# Mutating a minibinder against a bacterial response regulatory domain

The target is a bacterial response regulatory domain-containing protein.

Target sequence: MAASTKKILLVEDDRFLRRACEASLRQRGFTVVPAMDGEEGLRLARSETPDLILLDLLMPRLPGIEVLRALKADGATKNIPVLVLSNSSREQDVAEVMELGAVDYWVKANLSLKELSERVVRLLGG

Starting minibinder: QRERELRAMERALREFEEFLRANPERFGGRLTEEQYEEFRRIVLYFAIQEVRRVPDDELDRRFDRLEQENPGFIEAYVQFRVFARELARRLQ

Predicted starting complex, target first:
Amino acid sequence: MAASTKKILLVEDDRFLRRACEASLRQRGFTVVPAMDGEEGLRLARSETPDLILLDLLMPRLPGIEVLRALKADGATKNIPVLVLSNSSREQDVAEVMELGAVDYWVKANLSLKELSERVVRLLGG
Amino acid sequence: QRERELRAMERALREFEEFLRANPERFGGRLTEEQYEEFRRIVLYFAIQEVRRVPDDELDRRFDRLEQENPGFIEAYVQFRVFARELARRLQ
Repeated sequence: MAASTKKILLVEDDRFLRRACEASLRQRGFTVVPAMDGEEGLRLARSETPDLILLDLLMPRLPGIEVLRALKADGATKNIPVLVLSNSSREQDVAEVMELGAVDYWVKANLSLKELSERVVRLLGG
Repeated sequence: QRERELRAMERALREFEEFLRANPERFGGRLTEEQYEEFRRIVLYFAIQEVRRVPDDELDRRFDRLEQENPGFIEAYVQFRVFARELARRLQ
């Protein structure tokens, strides 16, 4: 039926960036569940059981690193792969995120939606 | 406040265009002047919508229409938003 039944939870607080990413991912066949902040992201991760979480670390009120920590501490969500989006390319920052259990770390300055979509397809086995 | 927000967006757009010209490989090669003008026009269109607080469902429809008419625009716009947020962070 649909080319993809894979569901992506997108946690991003910038309204226009979130909507643009949604539009791009939907055009590639993904189902996208948006979350406007970390608390909504945690709630939707449990209720929607997404196949992948795209998590922006740069959110003003709840640091994304704490969202990642909470996702991996909760038995209901710890096995959901998390791809982290961040502005930092420092090895220490990457190592911290990977030690917390993220499956991938993507520096936003290098972001191409085409490349991101291809990476998402690979992560989801498809 | 509205005019201040639009001027800030225009400034961010100029700096983004300078960044693209200095880093042509970031988007698969050099953009033509015509492509820069088209991108600038569309970005300013969305900046006006942001200032007007357009409802989310209307914004979705506008993104869909623009991508249909200008394949690849949404990706360029996302890159601009990422750049503008990083610039704002550095300037504090």

Every structure and outcome here is computed from a model of the interface, and none is measured.

## 1. D64L and R85W

The first candidate carries D64L in the binder's helix 3 and R85W in helix 4, and predicted binding stays about the same. Hydrophobic side chains replace charged ones, but neither design settles reliably on the target, so no contacts can be compared. The starting design remains the parent sequence.

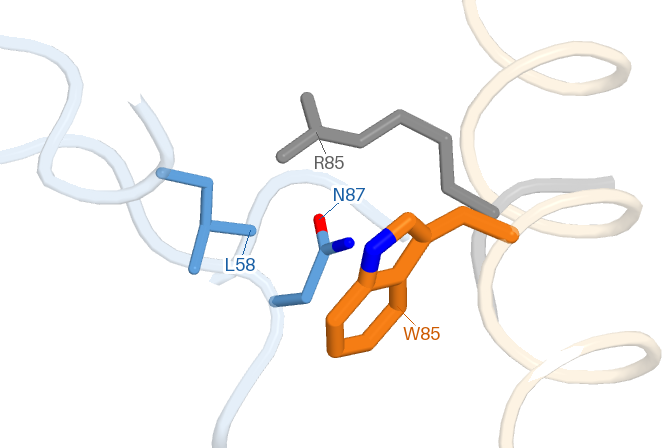
R85W near target Leu58 and Asn87, with the old binder overlaid on the new pose, the old side chain gray, the new one orange and target residues blue. In every panel, a dashed line is a polar contact in that particular model; the text counts only contacts that most of the models share.

## 2. D56E and E86W

Combining D56E in helix 3 with E86W in helix 4 is predicted to weaken binding. One mutation lengthens an acidic side chain and the other adds a bulky ring. The binder's placement is still uncertain, leaving the cause open, and both are dropped.

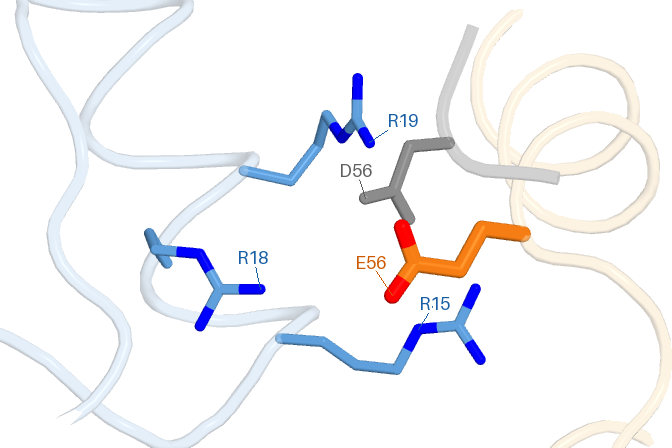
D56E with target Arg15, Arg18 and Arg19.

## 3. D56I and E75A

The candidate with D56I and E75A comes out behind in the prediction. It removes a negative charge from each of helices 3 and 4, but there is no dependable pose to explain the result. The parent sequence is unchanged.

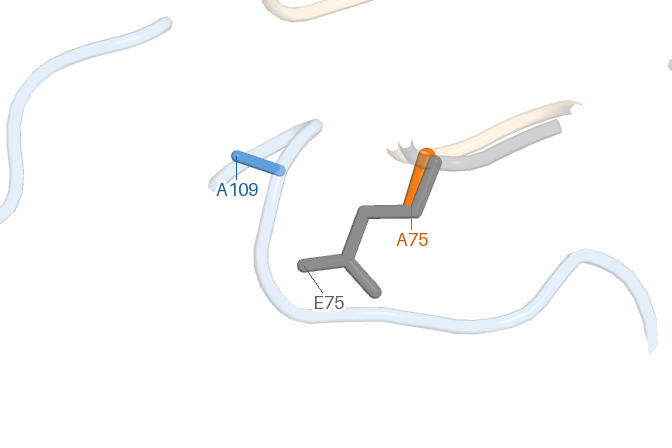
E75A near target Ala109, with the old binder overlaid on the new pose.

## 4. L59I and Q79L

With L59I in helix 3 and Q79L in helix 4, predicted binding hardly moves. Shifting a side-chain branch and exchanging an amide for a hydrocarbon leave the docking unresolved. Neither mutation is kept.

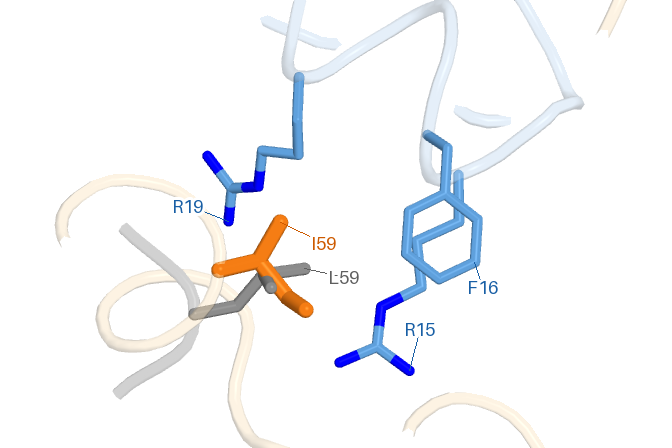
L59I with target Arg15, Phe16 and Arg19.

## 5. P55I and E75Y

P55I, in the loop before helix 3, together with E75Y in helix 4 is computed to be unfavorable. Losing proline can loosen a loop, and tyrosine needs more room than glutamate, but without a trustworthy pose neither explanation can be checked. Both are discarded.

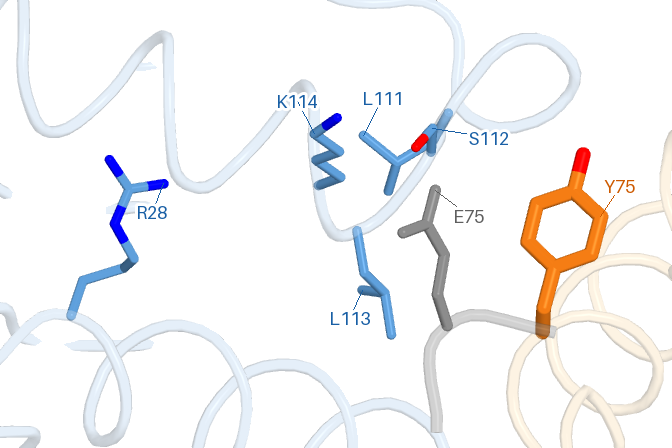
E75Y with target Arg28 and the stretch from Leu111 to Lys114.

## 6. E75T and R81M

The helix 4 mutations E75T and R81M are predicted to impair binding and are not retained. Again the model finds no convincing placement. Every replacement of binder Glu75 so far has accompanied a decline, though always alongside another mutation.

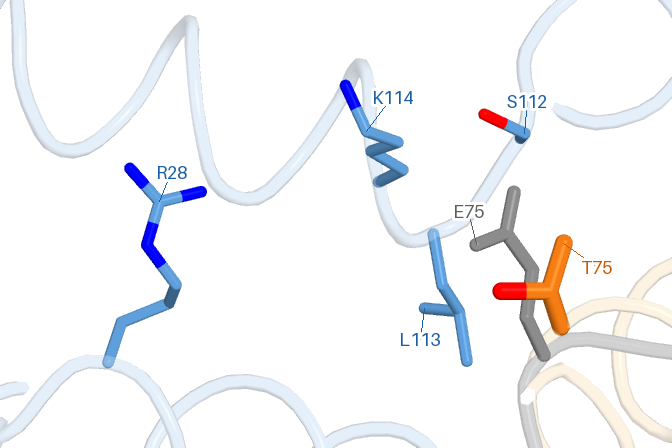
E75T with target Arg28, Ser112, Leu113 and Lys114.

## 7. D56G and E67M

D56G and E67M, both in helix 3, are predicted to strengthen binding. A well-defined pose now appears, in which the backbone of binder Gly56 hydrogen-bonds to target Arg15 and binder Met67 rests against target Ala20.

Glycine may allow a closer approach than aspartate, glutamate or isoleucine, while methionine plausibly suits a small nonpolar surface better than glutamate does. Their contributions cannot be separated, and this candidate becomes the parent sequence.

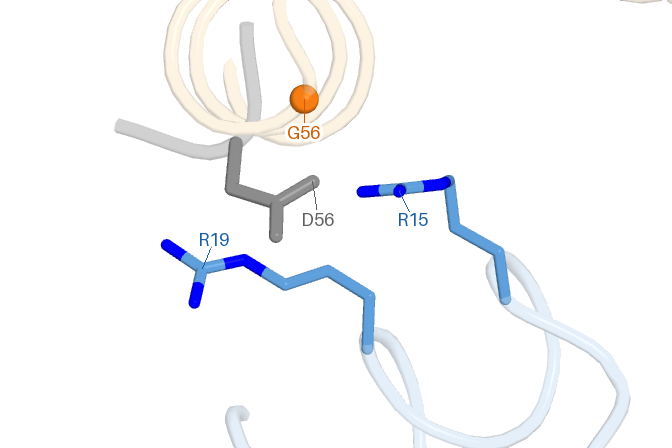
D56G with target Arg15 and Arg19.

## 8. D60E and V82N

Adding D60E in helix 3 and V82N in helix 4 gives a candidate predicted to bind much worse. In the parent sequence, binder Asp60 forms a salt bridge with target Arg15 and lies against Arg19, while binder Val82 nestles against target Lys108 and Ala109.

The candidate has no reliable pose and is set aside. A longer acid may misalign the salt bridge, and polar asparagine probably packs less well than valine.

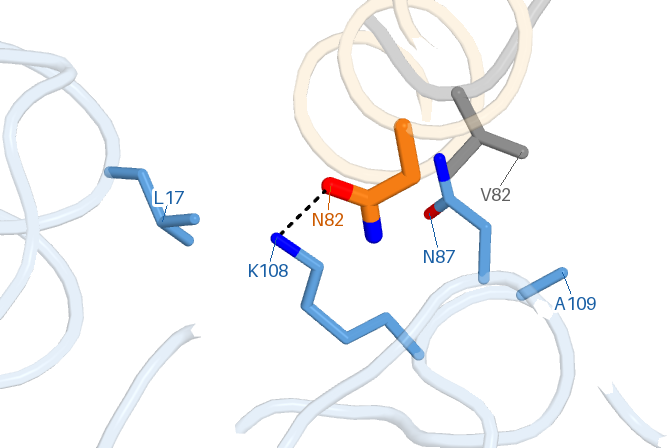
V82N with target Leu17, Asn87, Lys108 and Ala109.

## 9. F63E and R89H

F63E in helix 3 and R89H in helix 4 are computed to be strongly unfavorable. Binder Phe63 had been pressed against target Phe16 and Arg19, whereas binder Arg89 had no lasting contact. The docking now becomes uncertain, most plausibly because a charge replaces a ring at a hydrophobic contact. Neither is carried forward.

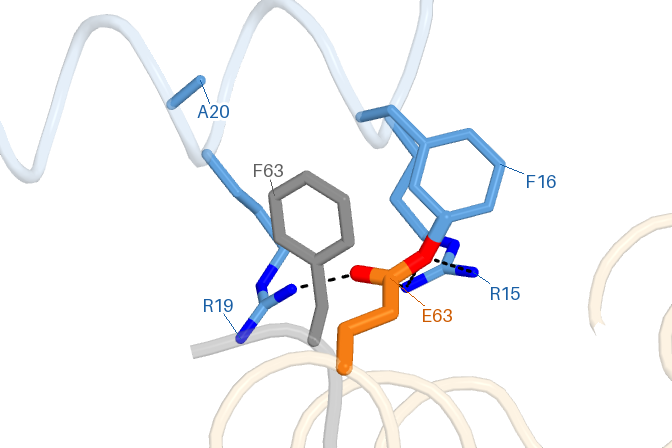
F63E with target Arg15, Phe16, Arg19 and Ala20.

## 10. F39L and Q68R

The pairing of F39L in helix 2 with Q68R in helix 3 comes out ahead in the prediction and becomes the parent sequence. Neither position touches the target consistently, before or after, so any effect is presumably indirect.

Elsewhere, binder Arg26 gains a hydrogen bond to the backbone of target Ala109. Binder Glu50 moves against target Asp14 despite their like charges, and binder Phe63 loses touch with target Arg19. These mixed shifts do not clearly explain the gain.

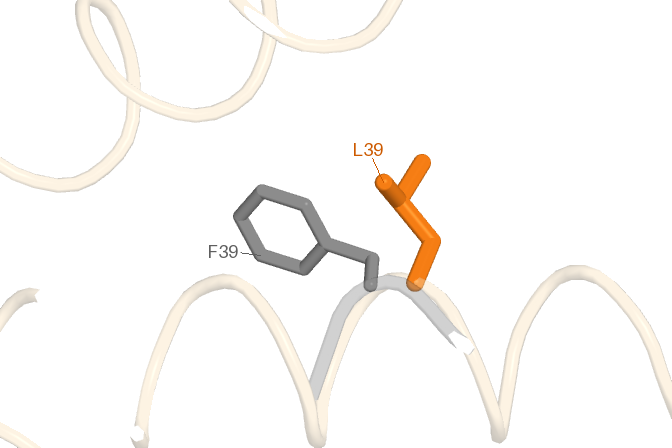
F39L, with no target residue close enough to be drawn.

## 11. F63L and D64E

The helix 3 mutations F63L and D64E are predicted to weaken binding sharply. Binder Leu63 still meets target Phe16, as the phenylalanine did, and also reaches Arg19. Binder Glu64 preserves the aspartate's salt bridge with target Arg19 and adds packing there.

Binder Leu59 and Glu75 gain contacts too, while binder Glu50 leaves target Asp14 and loses a hydrogen bond to the backbone of Arg15. The contacts hardly account for so large a decline, although leucine may cover target Phe16 less well than a flat ring. Both mutations are dropped.

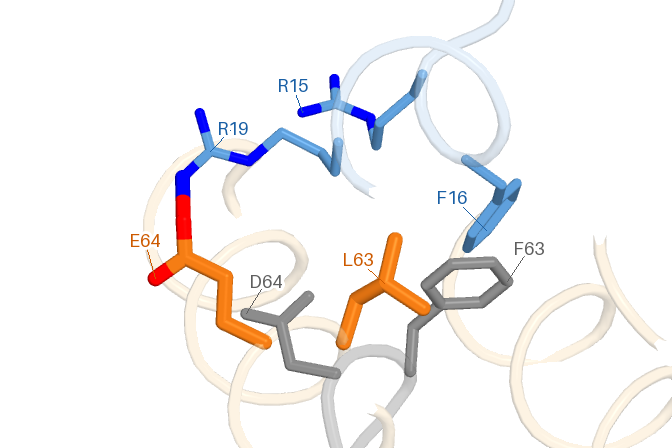
F63L and D64E with target Arg15, Phe16 and Arg19.

## 12. Y77F and V82I

Y77F and V82I in helix 4 are predicted to improve binding, and both are kept. Without its hydroxyl, binder residue 77 gives up its hydrogen bond and packing with target Asp14 but stays against Phe16. Binder Val82 had most recently sat against target Asn87, and the larger Ile82 meets Lys108 and Ala109 instead.

Binder Phe63 also reaches target Arg19 and Ala20, binder Leu59 reaches target Arg15, and binder Glu50 withdraws from target Asp14 and Arg15. Better nonpolar packing and less charge repulsion may outweigh the lost hydrogen bonds.

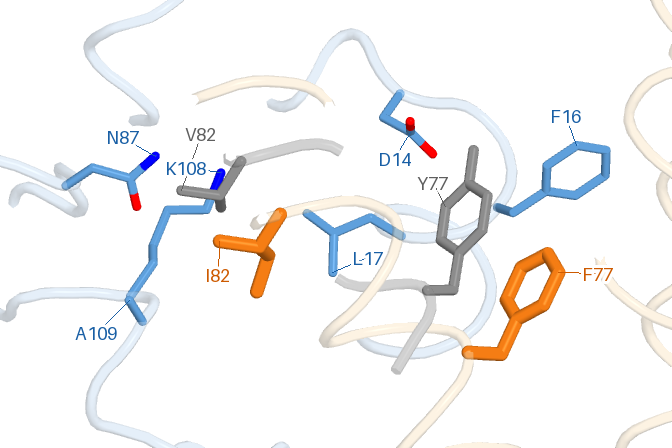
V82I and Y77F with target Asp14, Phe16, Leu17, Asn87, Lys108 and Ala109.

## 13. E38Q, I74A, A76L and E86A

E38Q in helix 2, with I74A, A76L and E86A in helix 4, leaves predicted binding essentially level. Binder positions 38 and 76 make no persistent contact, and Ile74 had only grazed target Ala20 and Leu113. Binder Ala86 merely brushes target Asn87, to which the glutamate was hydrogen-bonded, suggesting that this bond is dispensable. Binder Leu59 and Glu75 also shed some contacts, and the parent sequence stands.

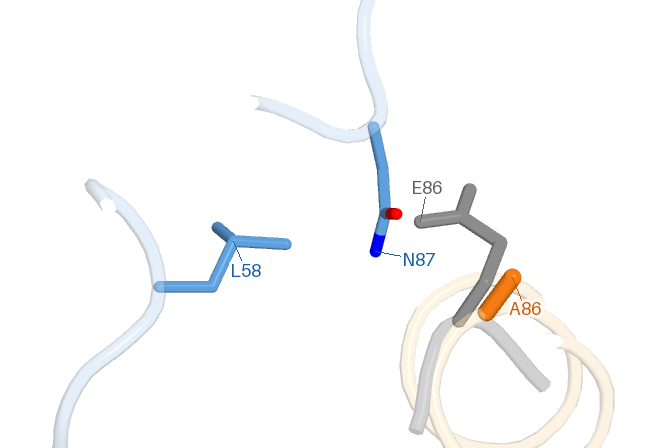
E86A with target Leu58 and Asn87.

## 14. F63Y and I82P

With F63Y and I82P, the candidate falls far behind in the prediction. Binder Phe63 had covered target Phe16, Arg19 and Ala20, and binder Ile82 had met target Lys108 and Ala109, but no clear pose survives. Proline probably disrupts helix 4, and the tyrosine hydroxyl may be hard to bury. Neither is adopted.

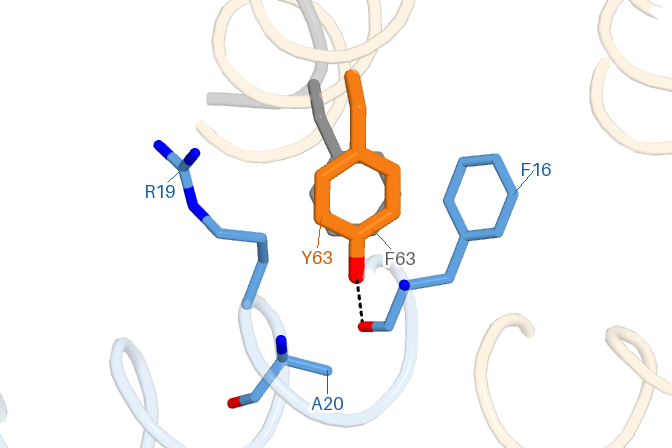
F63Y with target Phe16, Arg19 and Ala20.

## 15. L59H, F63M, Q79V and E86D

Together, L59H, F63M, Q79V and E86D are predicted to impair binding severely. In the parent sequence, binder Leu59 and Phe63 share target Phe16, binder Gln79 hydrogen-bonds to the backbone of target Leu111, and binder Glu86 bonds to target Asn87.

Histidine adds polarity, methionine lacks a ring, valine has no side-chain hydrogen bonds to offer, and aspartate has less reach. Any of these could contribute to the now uncertain pose, and all are dropped.

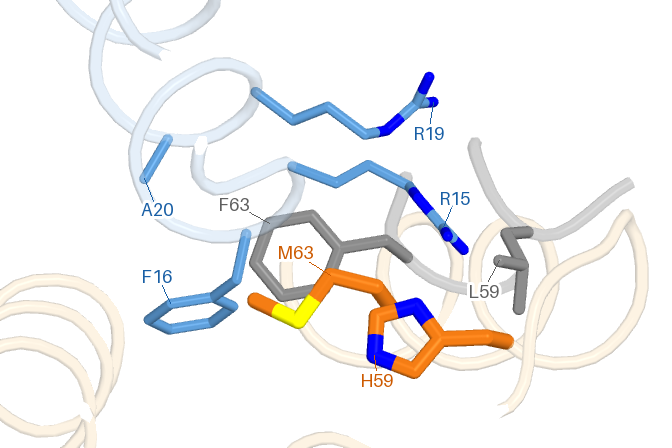
F63M and L59H with target Arg15, Phe16, Arg19 and Ala20.

## 16. E10R and G72R

E10R in helix 1 and G72R in helix 4 make no appreciable difference to predicted binding. Neither site engages the target with its old or new residue, which probably explains why the added positive charge does so little. The parent sequence stays.

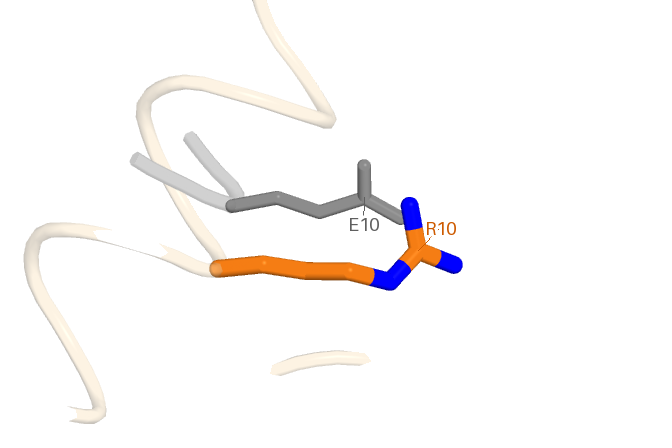
E10R, with no target residue near enough to be shown.

## 17. F46V, L59F, E75Y and R81E

The candidate carrying F46V, L59F, E75Y and R81E is predicted to bind far worse. Previously, binder Phe46 and Leu59 both touched target Phe16. Binder Glu75 hydrogen-bonded to the backbone of target Leu113 and Lys114, and binder Arg81 formed a salt bridge with target Asp14.

The model can no longer place the binder reliably. Reversing the charge at 81 probably turns attraction into repulsion, but the other mutations could also spoil the fit. None is kept.

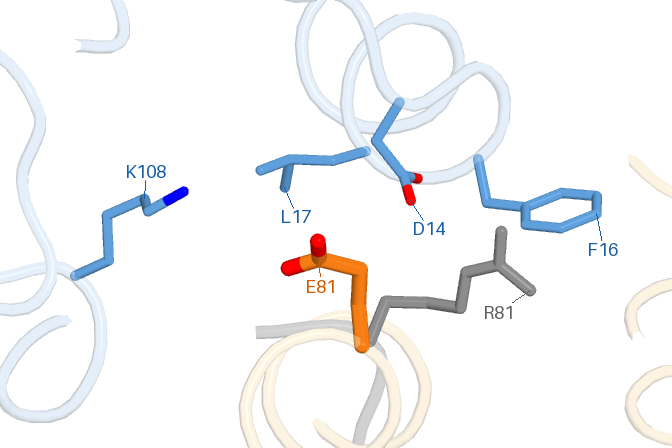
R81E with target Asp14, Phe16, Leu17 and Lys108.

## 18. Q35E, Y36F, E86I and R89E

Q35E and Y36F in helix 2, with E86I and R89E in helix 4, are computed to be favorable, and all are retained. Binder positions 35 and 36 stay clear of the target. Binder Ile86 packs against target Asn87 without the glutamate's hydrogen bond, and binder Glu89 skims target Leu58, as the arginine did, along with Asn87.

Binder Arg85 loses salt bridges with target Glu12 and Asp56 but also escapes the like charge of target Lys108. That relief or the isoleucine's packing may help, though no single cause is isolated.

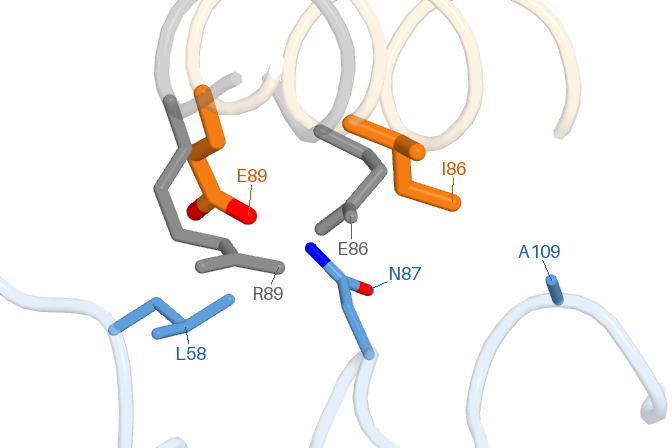
E86I and R89E with target Leu58, Asn87 and Ala109.

## The resulting design

Candidate 18 is the best overall, with a confidently modelled interface and much better predicted binding than the start. It carries Q35E, Y36F, F39L, D56G, E67M, Q68R, Y77F, V82I, E86I and R89E.

Final sequence: QRERELRAMERALREFEEFLRANPERFGGRLTEEEFEELRRIVLYFAIQEVRRVPGDELDRRFDRLMRENPGFIEAFVQFRIFARILAERLQ

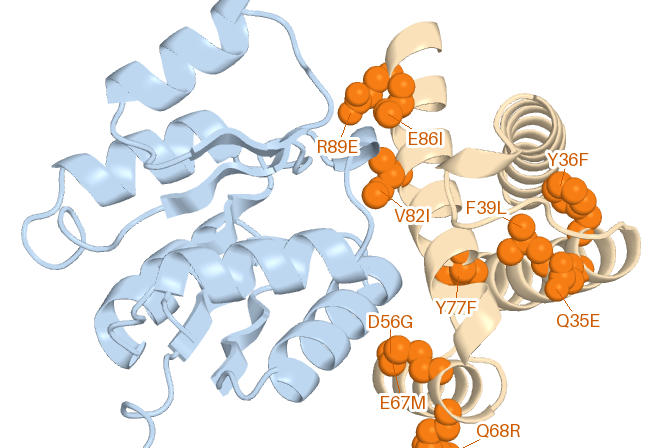
The final complex, with the target pale blue, the binder pale orange and side chains that differ from the start as orange spheres.

## What this target wants from a binder

The predictions favor a nonpolar cluster around target Phe16, built from binder Phe46, Leu59, Phe63 and Phe77. Binder Met67 extends this surface to target Ala20 and Ala23, and binder Val78 meets target Leu17 and Leu113. Isoleucine suits binder position 82, against target Lys108 and Ala109, and position 86, against target Asn87.

Around this core, they favor complementary charges: binder Asp60 faces target Arg15 and Arg19, binder Asp64 faces target Arg19, and binder Arg81 and Arg85 pair with target Asp14 and Asp13, respectively. Binder Gly56 offers its backbone to target Arg15, while binder Arg26, Glu75 and Gln79 hydrogen-bond to the target backbone between Ala109 and Lys114.

The predictions disfavor replacing binder Phe63, even conservatively, or Glu75, as well as removing the positive charge at 81 or placing asparagine or proline at 82. Since every candidate combines mutations, these preferences for individual positions remain inferences.